Design review of a minibinder against a DUF4265 domain-containing protein

The target was a DUF4265 domain-containing protein with this sequence: MATFDEIHSAFQFVSSDGYGMNRALLCLDNGEIFYHSENGDLDELNEDDFDCDQFIEIPHKNDLNLGQNLVFEFSEQHLPNDLDLVQRIFSRRGAYGRFKALLEDRDLLQSWYDFENQRDEEALLEWARENKVELEPQRTEHE

The starting minibinder had this sequence: GEEERRRREREYLQKRLRRLIRQAEALAGWHEKYKALYAEYGDEFPDFGTNAETSLKLADQFARSAAETLAALRAV

The predicted pose of the binder on its target:
């Protein structure tokens, strides 16, 4: 079975580009995850590599409302006087990089990572329950 | 039987190991690509830095999983 860390890593892979550019399929039979990238040289969705009868696609962050909604939710709580600036940042290319630079200037970058990770975990655990995805417990102290 | 079960487990672990190595190599290549793009164009495209960080993290995770899979294969 897949661990939460493996699901979260696949989620980050899928979410690192726009819809459809990076894909990951979770095999419900054994917990293996198969990766595909349109822009890279990784394609495991071919007949030689993909050996799975029952699978589900790992969601993109936008499928779980973890995209710009999360940015504005965080900004309303922690950057209420910069909301117009945040809105302008997200009207242009490179939005997340510029947002993180703003957060660094405000000493909020770590708070954002903590907030984002917590919301990712909550959403992915809910997604796993809704889709009957069994997760192997993973608690690593040293790895 | 038992012999058949061990053979199938070995084949599964071998296939998984090859995939993990390919995954790690691909993401290491992506890391080098985005790192180079960030060095040259990062002022205009700061997301190349984020992509480089994500690619390295994933490459490391795949490499660690490959090591675990190799250990499991040796135990079969």
């Amino acid at each position: 079975m897949a661990t939460f860390d493996e699901i979260h890593s696949a989620f980050q892979f899928v979410s690192s580009d726009g819809y459809g550019m990076n894909r990951a399929l979770l095999c419900l039979d054994n917990g293996e995850i198969f990766y595909h990238s349109e822009n890279g040289d990784l394609d495991e969705l071919n007949e030689d590599d993909f050996d799975c009868d029952q699978f589900i696609e790992i969601p993109h962050k936008n499928d779980l409302n973890l995209g710009q909604n999360l940015v504005f939710e965080f900004s309303e709580q922690h950057l209420p006087n910069d909301l117009d600036l945040v809105q302008r940042i997200f009207s242009r290319r490179g939005a997340y990089g510029r947002f993180k630079a703003l957060l660094e200037d405000r000493d909020l970058l770590q708070s954002w990572y903590d907030f984002e990770n917590q919301r990712d975990e909550e959403a992915l655990l809910e997604w796993a329950r809704e889709n009957k995805v069994e997760l192997e417990p993973q608690r690593t102290e040293h790895e | 039987g038992e012999e058949e079960r061990r053979r199938r487990e070995r084949e599964y672990l071998q296939k998984r190991l090859r995939r993990l190595i390919r995954q790690a190599e691909a993401l290491a290549g992506w890391h080098e690509k985005y790192k180079a793009l960030y060095a040259e164009y990062g002022d205009e495209f700061p997301d190349f830095g984020t992509n480089a960080e994500t690619s390295l993290k994933l490459a490391d995770q795949f490499a660690r999983s490959a090591a675990e899979t190799l250990a499991a294969l040796r135990a079969v």

However plausible they seem, all structures and binding effects described here were computed, not measured.

The first candidate, K15L, was predicted to be deleterious relative to the starting sequence, which served as the working design. Lys15, in the binder's first helix, had hydrogen-bonded to the backbone of target Asp48. Leucine, whose side chain cannot donate such a bond, found no lasting contact, and binder Arg16 also stopped resting against target Glu32.

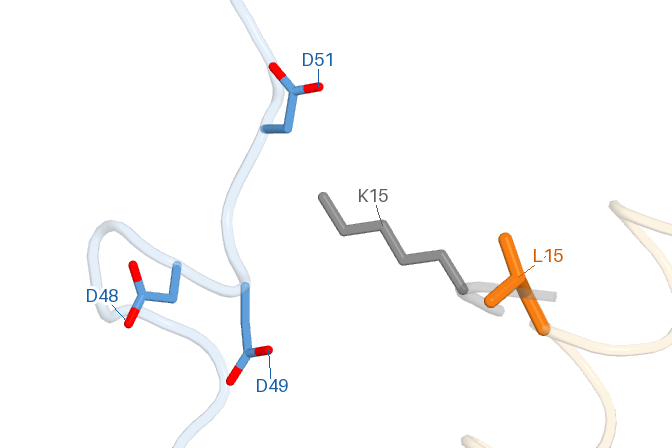
K15L is shown with the old side chain in gray, the new one in orange, and target Asp48, Asp49 and Asp51 in blue. Each close-up shows one of several predicted models, with close polar atoms joined by dashes; a bond that most other predictions lack is treated as absent in the text.

One position along, R16E was predicted to be strongly deleterious. Binder Arg16 had formed salt bridges with target Glu6 and Glu32, and with glutamate in its place the binder could not be positioned reliably. Reversing the charge probably turned attraction to these acidic residues into repulsion.

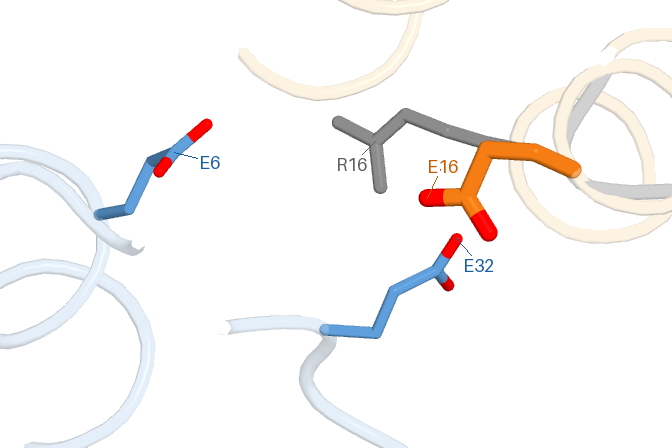
The R16E variant is laid onto the working design's pose, beside target Glu6 and Glu32.

For L27Y, also in the first helix, the predicted effect was strongly deleterious. Binder Leu27 had only grazed target Leu42, yet the tyrosine variant gave no trustworthy complex. So light a contact did not explain the size of the effect, although a bulky ring with a polar tip may have been hard to accommodate.

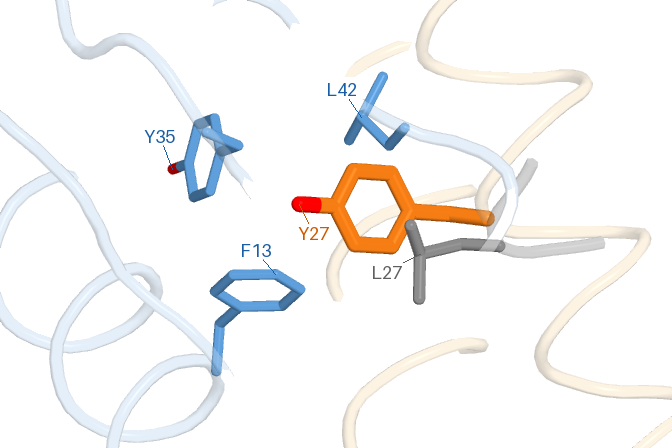
L27Y is shown with target Phe13, Tyr35 and Leu42.

In the second helix, F62Y was predicted to be highly deleterious. Binder Phe62 had lain against target Tyr35, and the mutation left the binding mode uncertain. Since tyrosine adds only a hydroxyl, the site may have lacked either the room or a hydrogen-bonding partner for that group.

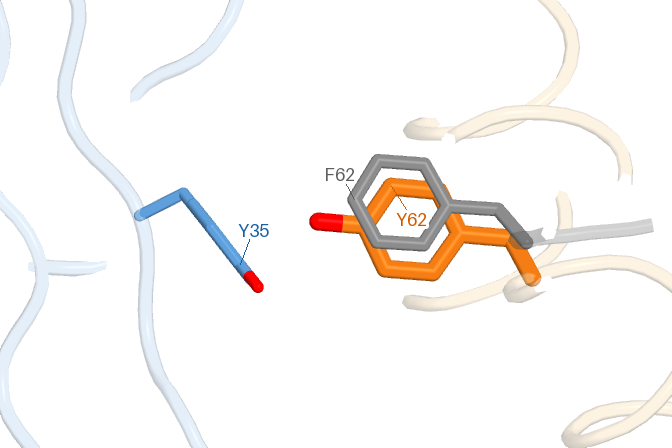
F62Y is shown next to target Tyr35.

The candidate K15P+Q23Y was predicted to be strongly deleterious. Binder Lys15 had bonded to the backbone of target Asp48, while binder Gln23 had nestled among target Tyr35, Leu42 and Glu44, hydrogen-bonding to the last. No dependable arrangement emerged for the variant. Proline could have distorted the first helix and tyrosine could have crowded the glutamine's site, but their effects could not be separated.

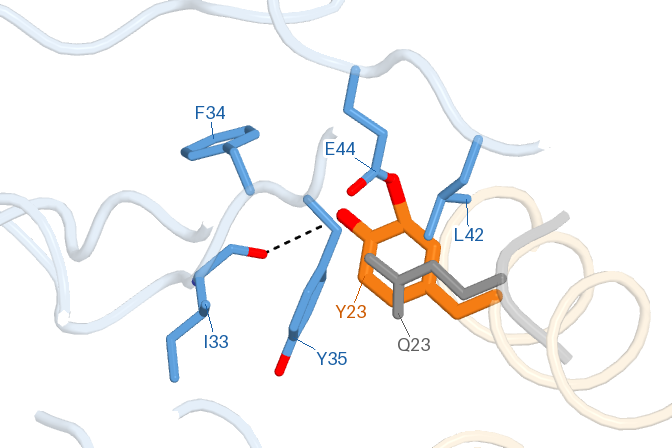
The Q23Y mutation is shown with target Ile33, Phe34, Tyr35, Leu42 and Glu44.

A deleterious effect was predicted for A26Y. The methyl group of Ala26, in the binder's first helix, had sat against target Leu42, and with tyrosine there the binder's placement became unclear. The helix probably passed too close to the target at this point to carry a large ring.

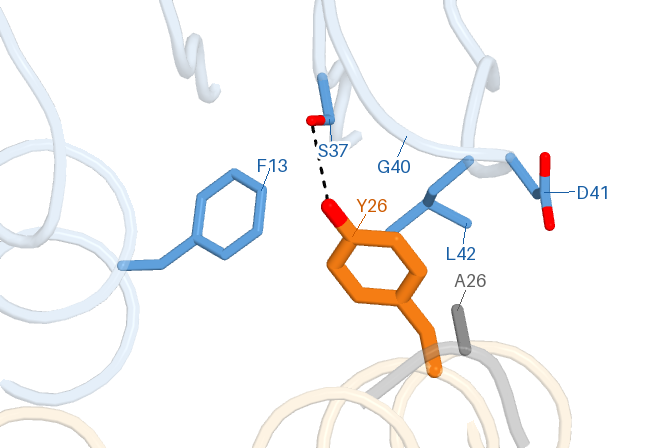
A26Y is shown among target Phe13, Ser37, Gly40, Asp41 and Leu42.

R22P was predicted to be severely deleterious. Binder Arg22 had made a salt bridge with target Asp49, and the variant could not be placed with confidence. Besides removing the charge, proline put a residue without a backbone amide hydrogen inside the first helix, so the penalty may have reflected damage to the helix as much as the lost ion pair.

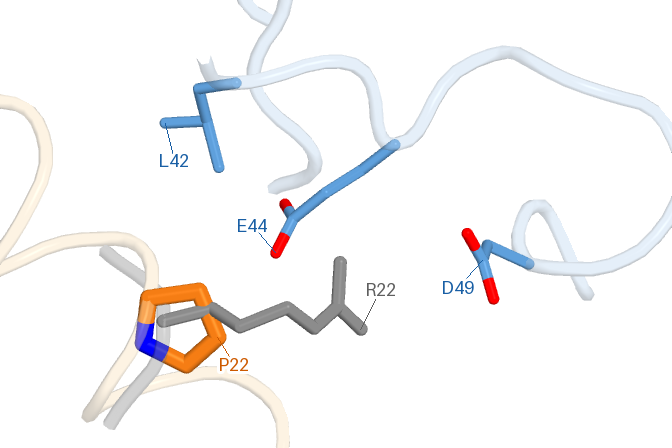
R22P is shown with target Leu42, Glu44 and Asp49.

Nearer the start of that helix, Y12L was predicted to be deleterious. Binder Tyr12 had both leaned on target Glu32 and hydrogen-bonded to it. The leucine variant yielded no well-defined complex, which suggested that a purely hydrophobic side chain was a poor substitute for the ring and its hydroxyl beside a carboxylate.

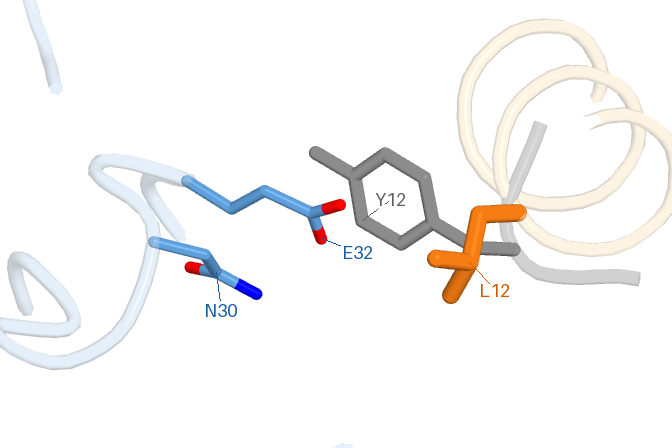
Y12L is shown beside target Asn30 and Glu32.

The prediction for P46I, in the loop between the binder's helices, was deleterious. Pro46 had rested on target Gly97, whereas isoleucine kept no consistent contact. Binder Asp43 now met target Gly97 instead, and binder Asp47 lost its hydrogen bond to that residue's backbone. The branched side chain seemed to have altered how the loop sat on the target.

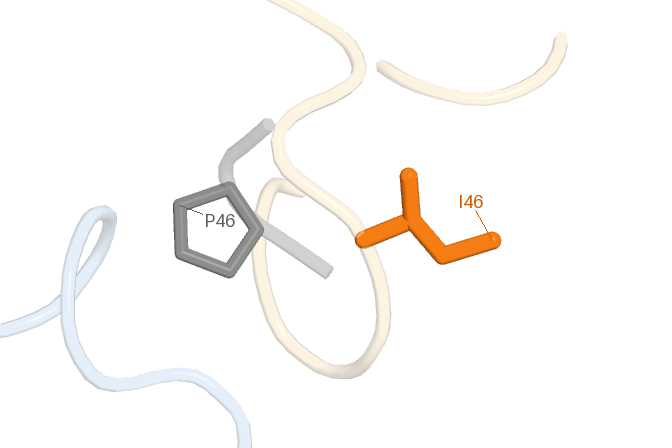
P46I is shown with the old binder laid onto the new pose and no target residue near enough to be drawn.

R64N, in the second helix, was predicted to be deleterious. Binder Arg64 had hydrogen-bonded to the backbone of Glu143, the target's terminal residue, and asparagine, presumably too short, held no stable contact. Binder Glu44 gained a salt bridge with target Arg93, but close contact was lost between binder Arg16 and target Glu32 and between binder Pro46 and target Gly97, so the cause may not have been purely local.

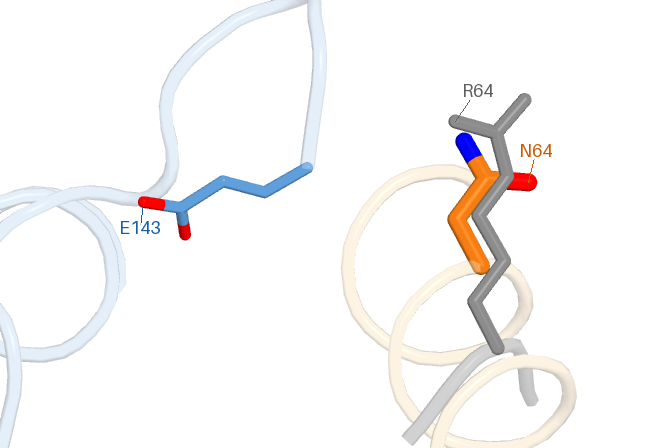
R64N is shown with target Glu143.

Candidate R16H had a predicted deleterious effect. Histidine still lay against target Glu32 and hydrogen-bonded to it, but the salt bridges from binder Arg16 to target Glu6 and Glu32 were gone. Histidine is shorter than arginine and mostly uncharged at neutral pH. Taken with R16E, this suggested a preference for positive charge, with its removal costing less than its reversal.

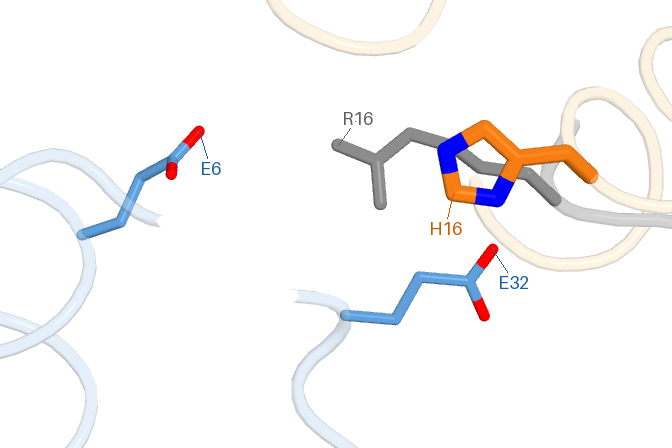
R16H is shown with target Glu6 and Glu32.

Together, R19N+E68H were predicted to be strongly deleterious. Arg19, in the binder's first helix, had formed salt bridges with target Glu32 and Glu44, hydrogen-bonded to the backbone of target Ile33 and lain along target Phe34. Glu68, in the second helix, had been near the like charge of target Glu143. The variant's position on the target was unresolved. Any relief of repulsion by His68 was probably outweighed by the loss of arginine, though the pair alone could not show this.

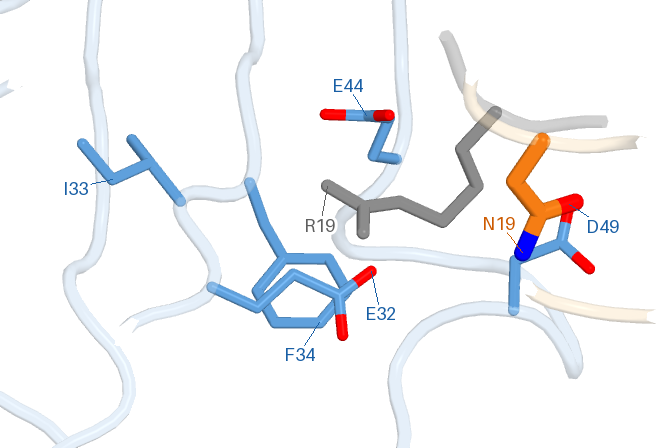
The R19N mutation is shown with target Glu32, Ile33, Phe34, Glu44 and Asp49.

The single mutation R19S was predicted to be highly deleterious. Serine had neither the charge nor the length to span target Glu32 and Glu44 as binder Arg19 had, and no convincing complex was obtained. Replacing this arginine was thus enough for a large predicted penalty, supporting the view that R19N had been the main problem in the preceding pair.

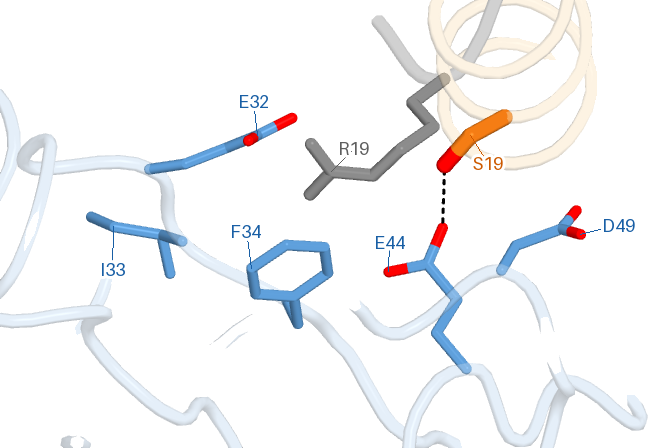
R19S is shown with target Glu32, Ile33, Phe34, Glu44 and Asp49.

With F62H, the prediction was strongly deleterious. A smaller, more polar ring replaced the one that binder Phe62 had set against target Tyr35, and the binder found no reliable orientation. Since tyrosine had fared similarly, aromatic character seemed insufficient, and the site probably needed a nonpolar ring. The starting sequence was still the working design.

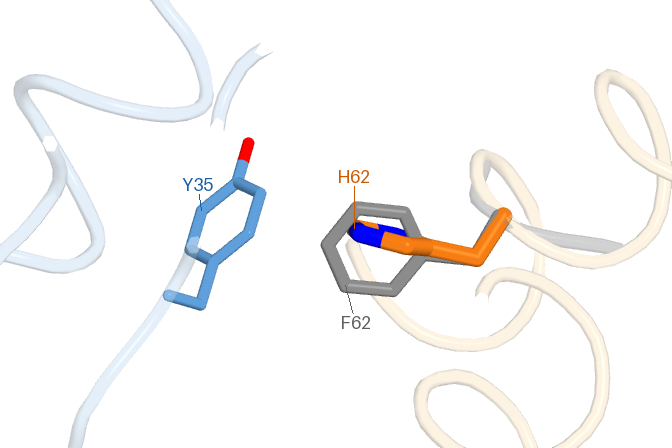
The F62H variant is laid onto the working design's pose, next to target Tyr35.

P46G+K57S was predicted to be beneficial and became the working design. In the binder's loop, Pro46 had rested on target Gly97, while glycine only brushed target Arg93 and Gly94. In the second helix, Lys57 had hydrogen-bonded to target Gln12, while serine had no regular partner. The new contacts lay elsewhere: binder Leu27 met target Phe13, binder Trp30 met target Asn22, and binder Asp43 met target Gly94. Against this, binder Arg16 lost its packing and salt bridge with target Glu32, and binder Gln61 lost its hydrogen bond to target Ser9. A more flexible loop may have let the binder settle differently, but neither mutation was tested alone, so the credit belonged to the pair.

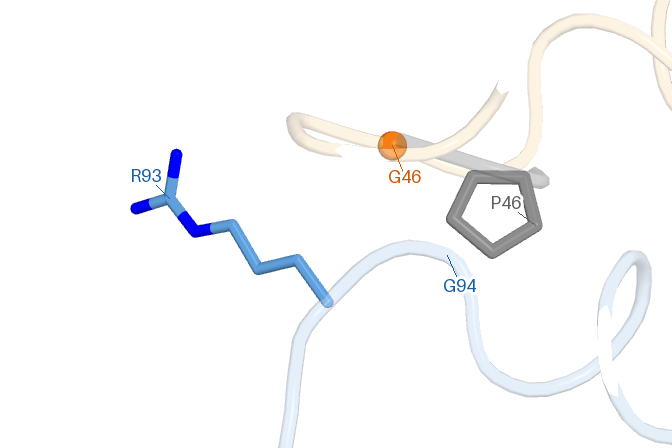
The P46G mutation is shown near target Arg93 and Gly94, with the old binder laid onto the new pose.

On this new background, D43N+G46A was predicted to be strongly deleterious. Binder Asp43 had pressed against target Gly94, whereas asparagine only skimmed target Gly94, Gly97 and Arg98. Binder Ala46 kept glycine's faint contact with target Gly94 but not that with Arg93. Binder Gln61 regained its bond to target Ser9, but binder Trp30 parted from target Asn22, and binder Asp47 lost a hydrogen bond to the backbone of target Ala95. The lost charge, the more restricted backbone or both may have unseated the loop.

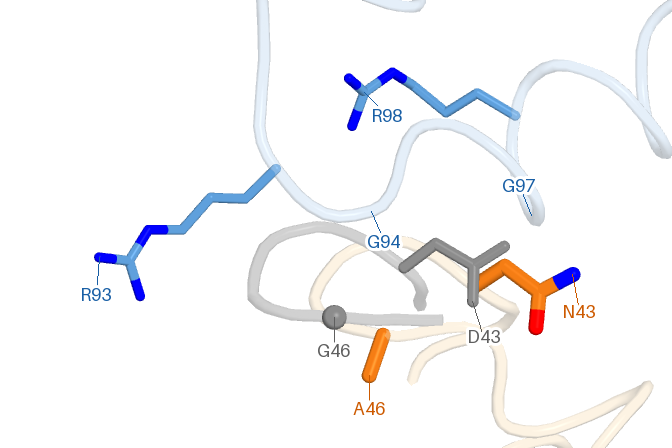
D43N+G46A is shown with target Arg93, Gly94, Gly97 and Arg98.

By itself, G46T was predicted to be severely deleterious. Binder Gly46 had made only glancing contact with target Arg93 and Gly94, yet threonine left the complex poorly defined. Backbone geometry was a likelier explanation than lost contacts, since glycine can adopt conformations that are costly for a beta-branched residue. This reading also fitted the isoleucine and alanine variants, and glycine was retained.

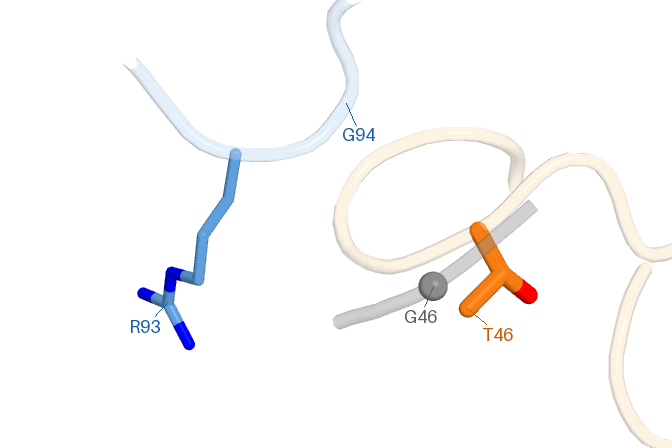
G46T is shown near target Arg93 and Gly94.

A beneficial effect was predicted for L27M, which was carried into the working design. Binder Leu27 had by now come to rest against target Phe13, and methionine kept that contact. Farther along the interface, binder Arg16 recovered its packing and salt bridge with target Glu32. A flexible, unbranched hydrophobic chain may have let the first helix seat more comfortably, unlike the rigid tyrosine tried on the starting sequence.

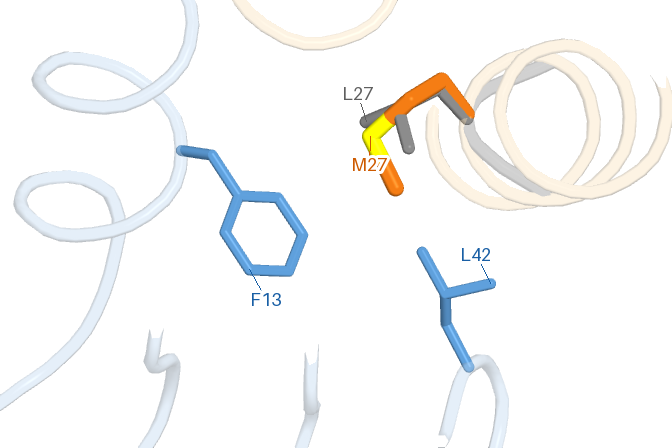
L27M is shown with target Phe13 and Leu42.

Q61F, in the second helix, was predicted to be beneficial and was kept. Binder Gln61 had scarcely reached target Ser9 in the working design, whereas phenylalanine lay across Asp5, Glu6 and Ser9 on a target helix. Although those residues are polar, their backbone and side-chain carbons probably offered a surface that a flat ring could cover.

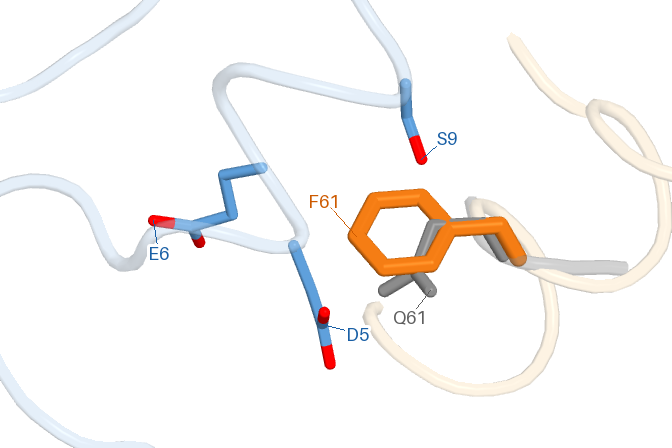
Q61F is shown with target Asp5, Glu6 and Ser9.

The best design overall carried L27M+P46G+K57S+Q61F, a combination predicted to be strongly beneficial relative to the start. Its sequence was: GEEERRRREREYLQKRLRRLIRQAEAMAGWHEKYKALYAEYGDEFGDFGTNAETSLSLADFFARSAAETLAALRAV

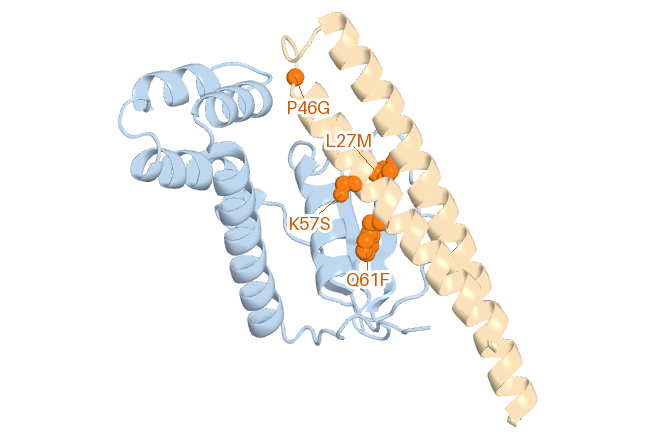
The whole final complex is shown with the target in pale blue, the binder in pale orange, and the side chains that differ from the start as orange spheres.

The predictions favored a first helix that offered long, positively charged side chains to the target's acidic residues. In the best design, binder Arg16 paired with target Glu6 and Glu32, and binder Arg19 paired with target Glu32 and Glu44 while also engaging target Ile33 and Phe34. Binder Tyr12 added a hydrogen bond to target Glu32, and binder Arg22 now paired with target Glu47. Farther along, the favored residues were a polar Gln23 bonding to target Glu44, a small Ala26 against target Leu42 and a flexible, hydrophobic Met27 against target Phe13. Binder Trp30, which was never varied, covered target Phe13, Asn22, Ser37 and Asp41.

On the second helix, the predictions favored nonpolar rings, with Phe61 on the target helix around Ser9 and Phe62 against target Tyr35. Binder Leu58 lay against target Ser9, Gln12 and Phe13, and binder Thr50 and Glu53 made polar contacts with target Lys100, although none of these was tested by mutation. The binder's loop did best with Gly46, introduced alongside Ser57, and with Asp43 and Asp47 lying against the target stretch from Gly94 to Tyr96. Binder Lys15 and Arg64 were preferred to their tested replacements in the starting design, though neither was among the final interface contacts.

The predictions argued against removing or reversing the charge at binder positions 16 and 19, giving up the hydrogen-bonding ring at 12, placing a bulky ring at 26 or 27, using a polar ring at 62, and putting a beta-branched residue at 46. Candidates with proline inside the first helix also fared badly. What the modelled target favored was an intact helix presenting arginines to its acidic surface, closely fitted nonpolar side chains around its Phe13, Tyr35 and Leu42, and a binder loop free to settle beside its Gly94.